# Editing an antibody Fv against YebV

A loop tryptophan is the most distinctive residue of this site on YebV, an uncharacterized protein from Escherichia coli. The site also offers several other nonpolar side chains, an arginine and a histidine.

Target sequence: MKTSVRIGAFEIDDGELHGESPGDRTLTIPCKSDPDLCMQLDAWDAETSIPALLNGEHSVLYRTRYDQQSDAWIMRLA

Starting Fv: VH: EVQLVQSGAEVKKPGSSVKVSCKASGYTSTYYDDSWVRQAPGQGLEWMGEIDTSDGTTYYAQKFQGRVTITADESTSTAYMELSSLRSEDTAVYYCARSEKPGDPALIYWGQGTLVTVSS VL: NFMLTQPHSVSESPGKTVTISCTRSSGNIKINFVQWYQQRPGSAPTTVIYRVDKRPSGVPDRFSGSIDSSSNSASLTISGLKTEDEADYYCQSDDSKLRVAVFGGGTKLTVL

This is the structural model for those sequences.
């Protein structure tokens, strides 16, 4: 599902929300959408809680992994 | 509308402790962040710390680490800030502030403030 | 760990527009949400802007927030200035790695 993502003042419109069950949802953030956001995500760690808006709704994200094939960060929703 | 009501003003001696309460009125959220911000006379706002009530995790500004303890009682929608080893420079108005949801950095609700005066 | 720097004071006439800046000393201003608080004399702070550019219910739309990436700063803009806007204004952002909040030093707005 295509998702609008805001992290601080960064905004992208091509996030992808995946998952069938609450607690198993993940968000893909493509690095080509905003390379500066991608660099900031790379500077954090898996334990950093990242407040975000997903389609305007508050969520907290955590980094899980960088996917080299898609050049994207995979985030889990708290 | 949510209102945060804080406990009354206190006068304390150096070396003692103070515990300020912050209770939500007219609204109860299951979980939130409760933050504490102080303001010395004629000075700006200074963040002290917060509690995430969803898991009880606390975060403190380095300046207050070891002297401040923030707790919450979910059954009464009340949070507490305790500051120990008081000194005259701790004289300030102490505010509580809350987010609508845990992990949300936006402080939307503010208490009325509690004046703590530390003098001999 | 970073600082947020605000001008000490600004002044402007009723009906005019004022902008208050908030410059982040290190790290990218865009990475964290920015909030703005108003504090009238003798009163508790109230929130006028959160999440960079959003207004809580009851805050008039003449209050707006923005980011300038080139100066690494956030701005609060108040148009149609009224005498009741005379107050201290504070910006706030976070250090996500430390999970701590940082306030700017505050700006006294005088409406002449």
């Amino acid at each position: 599902m295509k998702t609008s993502v805001r992290i601080g003042a960064f905004e992208i419109d091509d996030g992808e929300l995946h998952g069938e069950s609450p607690g198993d949802r993940t968000l893909t953030i493509p690095c080509k959408s905003d390379p500066d956001l991608c660099m900031q995500l790379d500077a954090w760690d898996a334990e950093t809680s990242i407040p975000a808006l997903l389609n305007g709704e508050h969520s907290v994200l955590y980094r899980t992994r960088y996917d080299q094939q898609s050049d994207a960060w995979i985030m889990r929703l708290a | 509308e949510v209102q945060l009501v804080q406990s009354g003003a206190e006068v304390k001696k150096p070396g003692s402790s103070v515990k300020v309460s912050c209770k939500a009125s007219g609204y109860t959220s299951t979980y939130y962040d409760d933050s504490w911000v102080r303001q010395a006379p004629g000075q700006g706002l200074e963040w002290m710390g917060e509690i995430d009530t969803s898991d009880g995790t606390t975060y403190y500004a380095q300046k207050f680490q070891g002297r401040v303890t923030i707790t919450a009682d979910e059954s009464t929608s009340t949070a507490y800030m305790e500051l120990s080893s008081l000194r005259s420079e701790d004289t300030a108005v102490y505010y509580c502030a809350r987010s609508e949801k845990p992990g949300d950095p936006a402080l939307i609700y503010w208490g009325q403030g509690t004046l703590v005066t530390v003098s001999s | 760990n970073f600082m947020l720097t605000q001008p000490h004071s600004v002044s402007e006439s009723p009906g005019k527009t004022v902008t208050i800046s908030c410059t982040r000393s290190s790290g990218n201003i865009k990475i964290n949400f920015v909030q703005w608080y108003q504090q009238r004399p003798g009163s508790a702070p109230t929130t006028v802007i959160y999440r960079v550019d959003k207004r809580p219910s009851g805050v008039p739309d003449r209050f707006s927030g923005s980011i300038d990436s080139s100066s690494n700063s956030a701005s609060l803009t108040i148009s149609g200035l009224k005498t009741e806007d005379e107050a201290d204004y504070y910006c706030q952002s976070d250090d996500s790695k430390l999970r701590v909040a940082v306030f700017g030093g505050g700006t006294k707005l005088t409406v002449l």

All structures and outcomes here are predicted by a model and untested by experiment. Binder residues are marked HC (heavy chain) or LC (light chain) and numbered sequentially along each chain; unmarked residues belong to YebV. Each round edits the reference, the best design so far, and is compared with it.

## Round 1: LC F33L

LC F33L is predicted to weaken binding greatly and is discarded. In CDR-L1, LC Phe33 lies against the target's Gly8, Pro51 and Ala52. With leucine, the model finds no reliable placement for the Fv, suggesting that this patch needs a broad, flat ring.

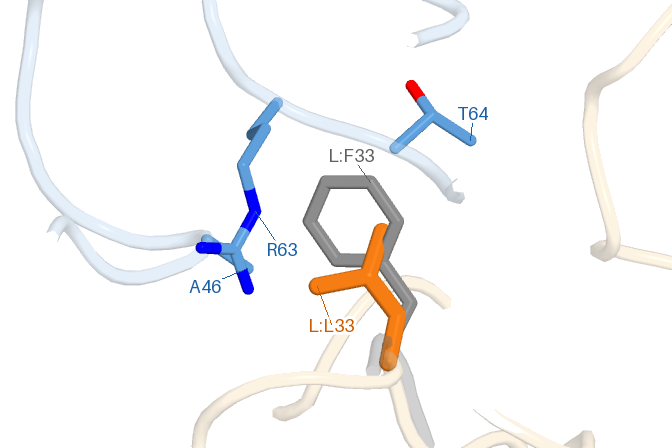
LC F33L near Ala46, Arg63 and Thr64, with the old binder overlaid on the new pose, the old side chain gray, the new one orange and target residues blue. The close-ups each come from a single predicted structure, whose polar contacts are dashed; the text counts only contacts that most of the models share.

## Round 2: LC K30V

With LC K30V, the Fv is expected to be a much weaker binder, so the reference stands. LC Lys30 rests against Ala9 and Phe10 and forms a backbone-to-backbone hydrogen bond with Ala9. The variant's pose is uncertain, but valine may lack the reach or backbone preferences that support this arrangement.

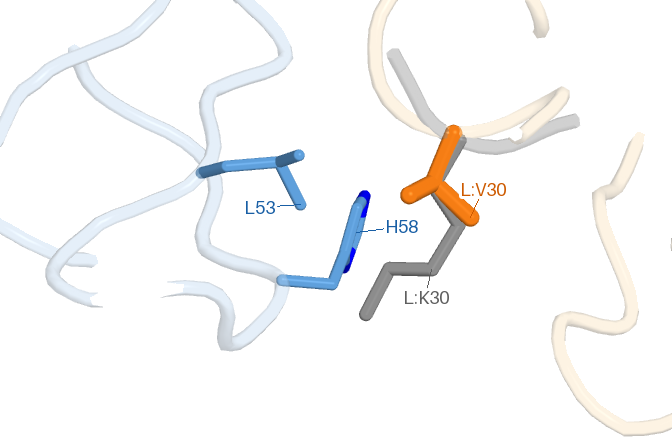
LC K30V near Leu53 and His58, with the old binder overlaid on the new pose.

## Round 3: LC N32Y

LC N32Y is predicted to strengthen binding and enters the reference. The asparagine only grazes Gly8, whereas tyrosine lies against Trp44, and LC Ile31 now reaches Ile7. These nonpolar gains apparently outweigh losses in CDR-L3, where LC Ser96 and LC Lys97 leave Trp44 and the lysine loses its hydrogen bond to the Ala43 backbone.

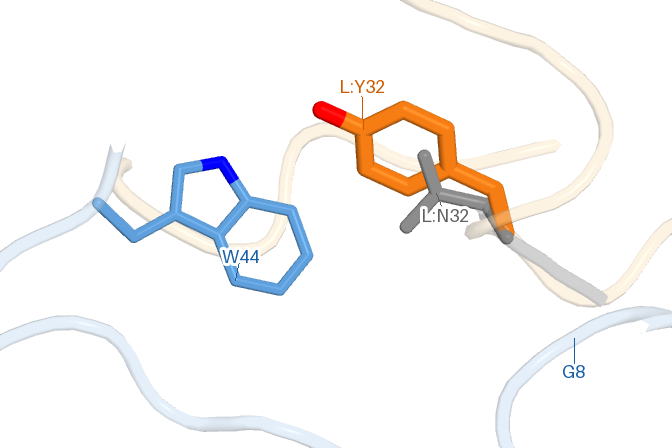
LC N32Y with target residues Gly8 and Trp44.

## Round 4: LC Y32N and K54E

Together, LC Y32N and K54E are predicted to stabilize the complex, and both are kept. The reversion gives up the tyrosine's packing with Trp44 and the contact between LC Ile31 and Ile7, while LC Ser96 returns to Trp44. In CDR-L2, LC Glu54 forms a salt bridge with Arg6, where lysine places a like charge.

This design differs from the start only by LC K54E, so that edit accounts for the predicted gain over the start, probably by turning repulsion into attraction.

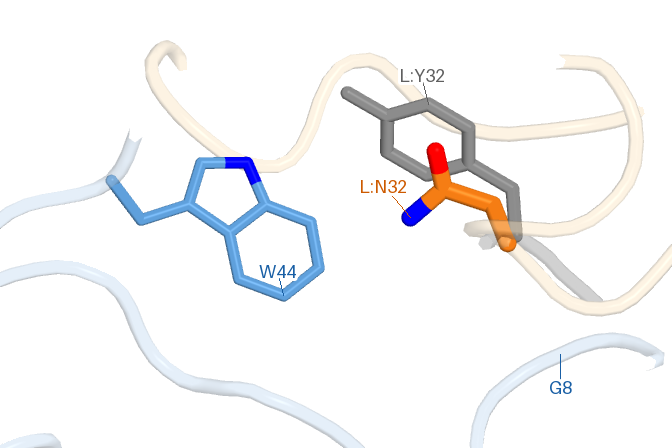
LC Y32N with Gly8 and Trp44.

## Round 5: HC K101S and P105Y, LC K30Q and F33M

Combining HC K101S and P105Y with LC K30Q and F33M makes the Fv far less likely to bind, by the model, and none is kept. In the reference, HC Lys101 touches His58, HC Pro105 touches Pro51, and the LC pair covers Gly8, Ala9, Phe10, Pro51 and Ala52. The variant has no dependable pose, and no single edit can be blamed.

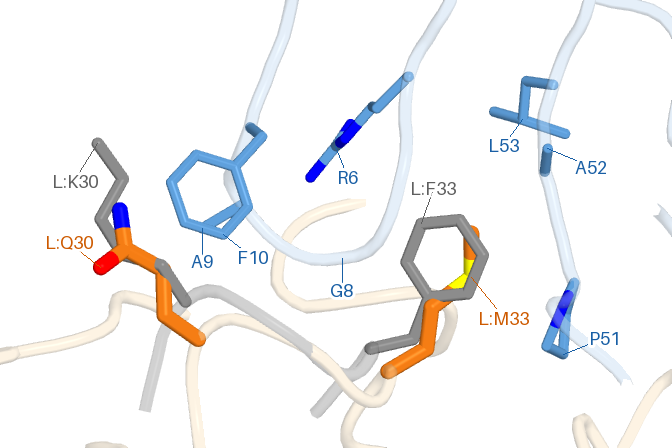
LC K30Q and F33M with Gly8, Ala9, Phe10, Pro51 and Ala52.

## Round 6: LC I31L

LC I31L is predicted to be strongly deleterious, so isoleucine stays. Both isomers touch Phe10, Gln40 and Trp44, so the contacts do not explain the loss. Branching nearer the backbone may give isoleucine a closer fit.

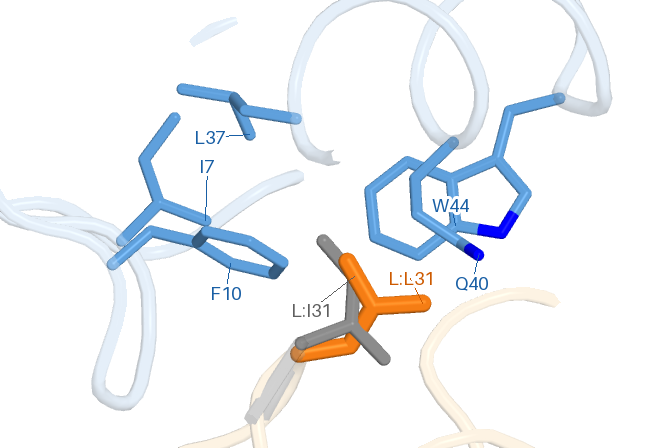
LC I31L among Ile7, Phe10, Leu37, Gln40 and Trp44.

## Round 7: LC K30F and R51F

LC K30F with R51F is predicted to destabilize the complex severely and is dropped. In the reference, LC Lys30 holds Ala9 and Phe10, while LC Arg51 meets Leu53 and makes a backbone hydrogen bond with Arg6. The variant cannot be placed reliably. Rigid rings may substitute poorly for these flexible chains, though either edit could be responsible.

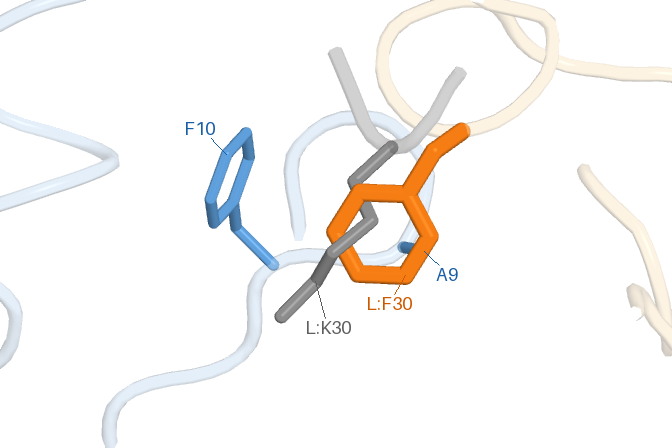
LC K30F with Ala9 and Phe10.

## Round 8: LC F33Y

LC F33Y is predicted to be neutral, leaving the reference unchanged. Tyrosine keeps the contacts with Gly8 and Pro51 but not Ala52, and framework residue LC Ile67 leaves Ala9. Set beside the leucine result, this suggests that the aromatic ring is what matters.

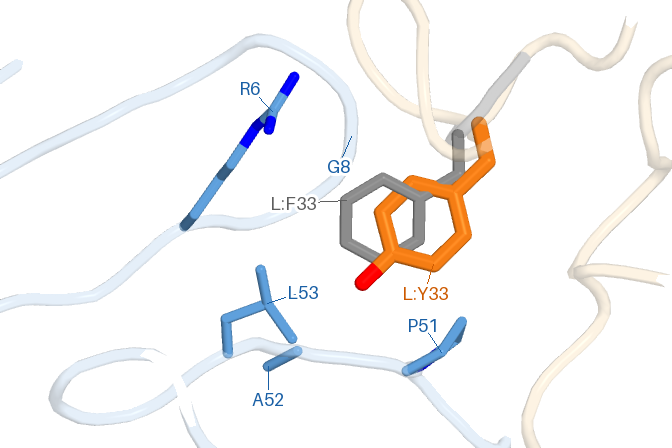
LC F33Y with Gly8, Pro51 and Ala52.

## Round 9: HC Y31D

HC Y31D is predicted to be slightly beneficial and is carried forward. Neither residue at this CDR-H1 position makes a lasting contact with YebV, so the interface offers no direct explanation.

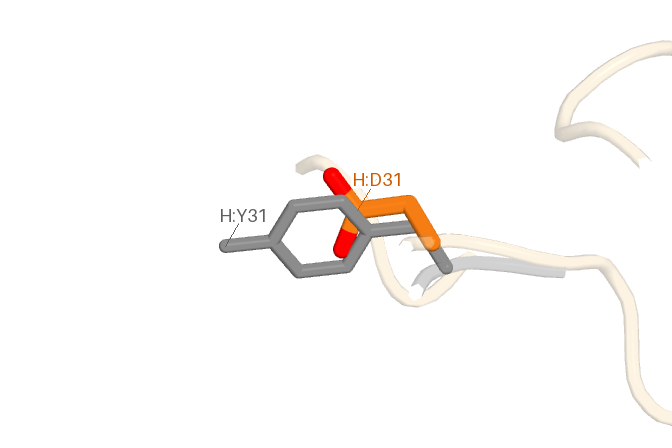
HC Y31D, with no target residue close enough to be drawn.

## Round 10: HC T57S, LC K30G, I31L and K97R

An Fv carrying HC T57S with LC K30G, I31L and K97R is expected to be a far weaker binder and is set aside. In the reference, HC Thr57 has no steady partner and LC Lys97 merely brushes Asp45 and Thr48. The variant's pose is unreliable. Suspicion falls on the CDR-L1 positions beside Phe10, both already sensitive to single edits, but this round cannot separate the effects.

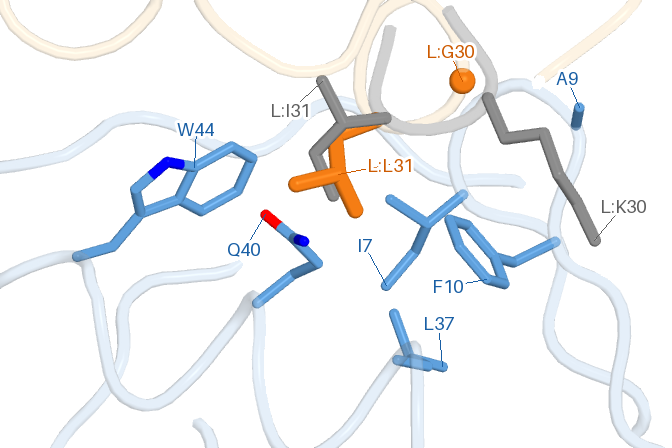
LC I31L and K30G with Ala9, Phe10, Gln40 and Trp44.

## Round 11: LC D53E

LC D53E is predicted to weaken binding, so aspartate remains. Either acid forms a salt bridge with Arg6, but LC Phe33 loses a contact it has with that arginine in the current reference. The longer glutamate may hold Arg6 in a less favorable position.

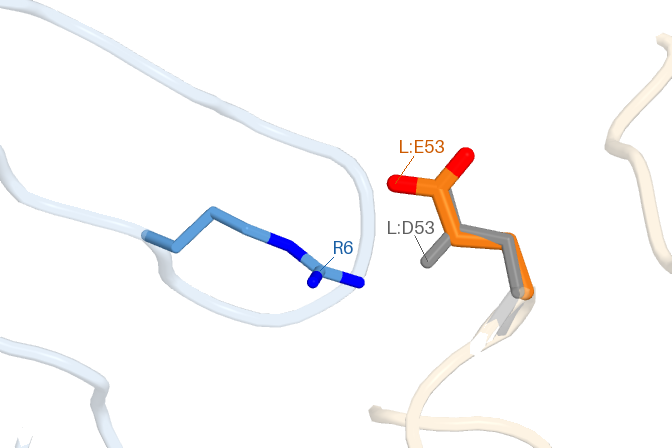
LC D53E with Arg6.

## Round 12: HC K101Y

By the model, HC K101Y leaves the Fv less likely to bind, and the reference stands. Lysine and tyrosine both lean on His58 from CDR-H3. Elsewhere LC Phe33 loses its Arg6 contact, but the local contacts give no clear cause.

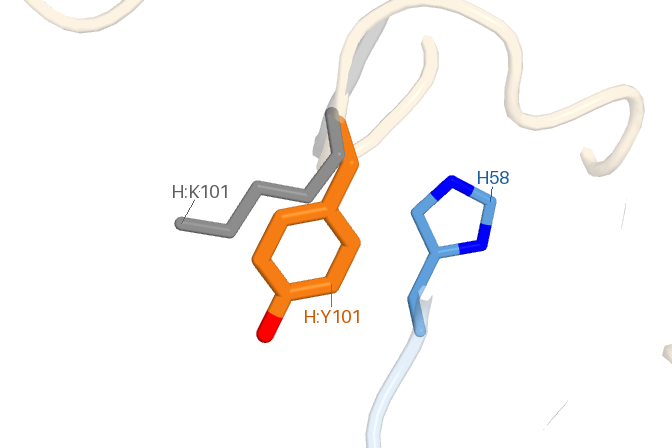
HC K101Y with His58.

## Round 13: HC K101Y and P102S, LC N32Y and D94H

HC K101Y and P102S, joined with LC N32Y and D94H, are predicted to strengthen binding and form the new reference. The HC positions keep their packing and backbone hydrogen bond with His58. LC Tyr32 again meets Trp44, and LC His94 reaches Pro51, where aspartate has no steady contact. LC Ile31 regains Ile7 and LC Ser96 pairs backbones with Ser49, although LC Phe33 leaves Arg6.

Broader packing may explain the gain, but no edit earns the credit alone. The set even includes HC K101Y, which is predicted to be deleterious by itself.

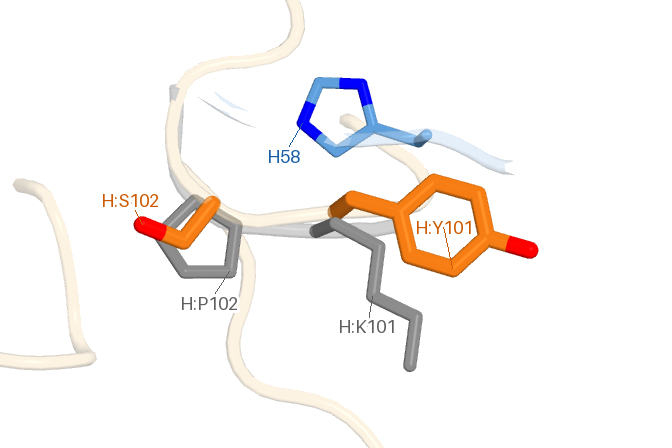
HC P102S and K101Y with His58.

## Round 14: LC N28W and V52Y

LC N28W with V52Y is predicted to destabilize the complex and is not kept. LC Asn28 only skims Phe10 and Gln40, whereas tryptophan lies against Phe10 and Asp36. LC Tyr52 adds Gly8 to the valine's Ala9 contact, and hydrogen bonds appear from LC Tyr32 to Trp44 and LC Arg99 to Ser49.

However, LC Phe33 loses Pro51 and Ala52, and LC Arg51 loses its backbone hydrogen bond with Arg6. The added bulk may displace interactions worth more than those it creates.

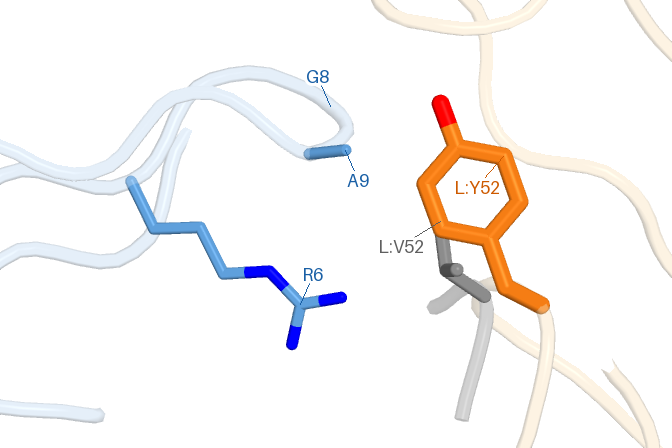
LC V52Y with Arg6, Gly8 and Ala9.

## The final design and what YebV wants

The best design is the reference from round 13, expected to be a much stronger binder than the start. It carries HC Y31D, K101Y and P102S with LC N32Y, K54E and D94H.

Final Fv: VH: EVQLVQSGAEVKKPGSSVKVSCKASGYTSTDYDDSWVRQAPGQGLEWMGEIDTSDGTTYYAQKFQGRVTITADESTSTAYMELSSLRSEDTAVYYCARSEYSGDPALIYWGQGTLVTVSS VL: NFMLTQPHSVSESPGKTVTISCTRSSGNIKIYFVQWYQQRPGSAPTTVIYRVDERPSGVPDRFSGSIDSSSNSASLTISGLKTEDEADYYCQSHDSKLRVAVFGGGTKLTVL

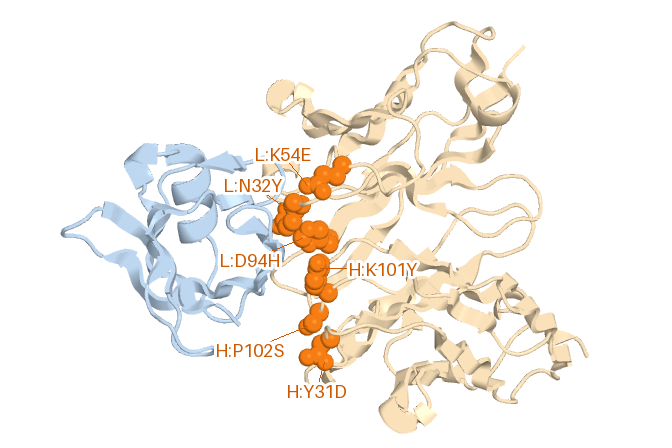
The final complex, with YebV pale blue, the Fv pale orange and side chains that differ from the start as orange spheres.

The predictions favor an interface built around CDR-L1: LC Lys30 along Ala9 and Phe10, LC Ile31 against Phe10 and Trp44, LC Tyr32 on Trp44, and an aromatic ring at LC position 33 over Gly8 and Pro51. Near Arg6 they favor acids, specifically LC Asp53 and LC Glu54. CDR-H3 covers His58 and CDR-L3 reaches Ser49 and Pro51, though side-chain preferences there are less certain.

The predictions disfavor replacing LC Lys30, using leucine at LC position 31 or 33, lengthening LC Asp53, placing a positive charge at LC position 54, and enlarging LC positions 28 and 52 together.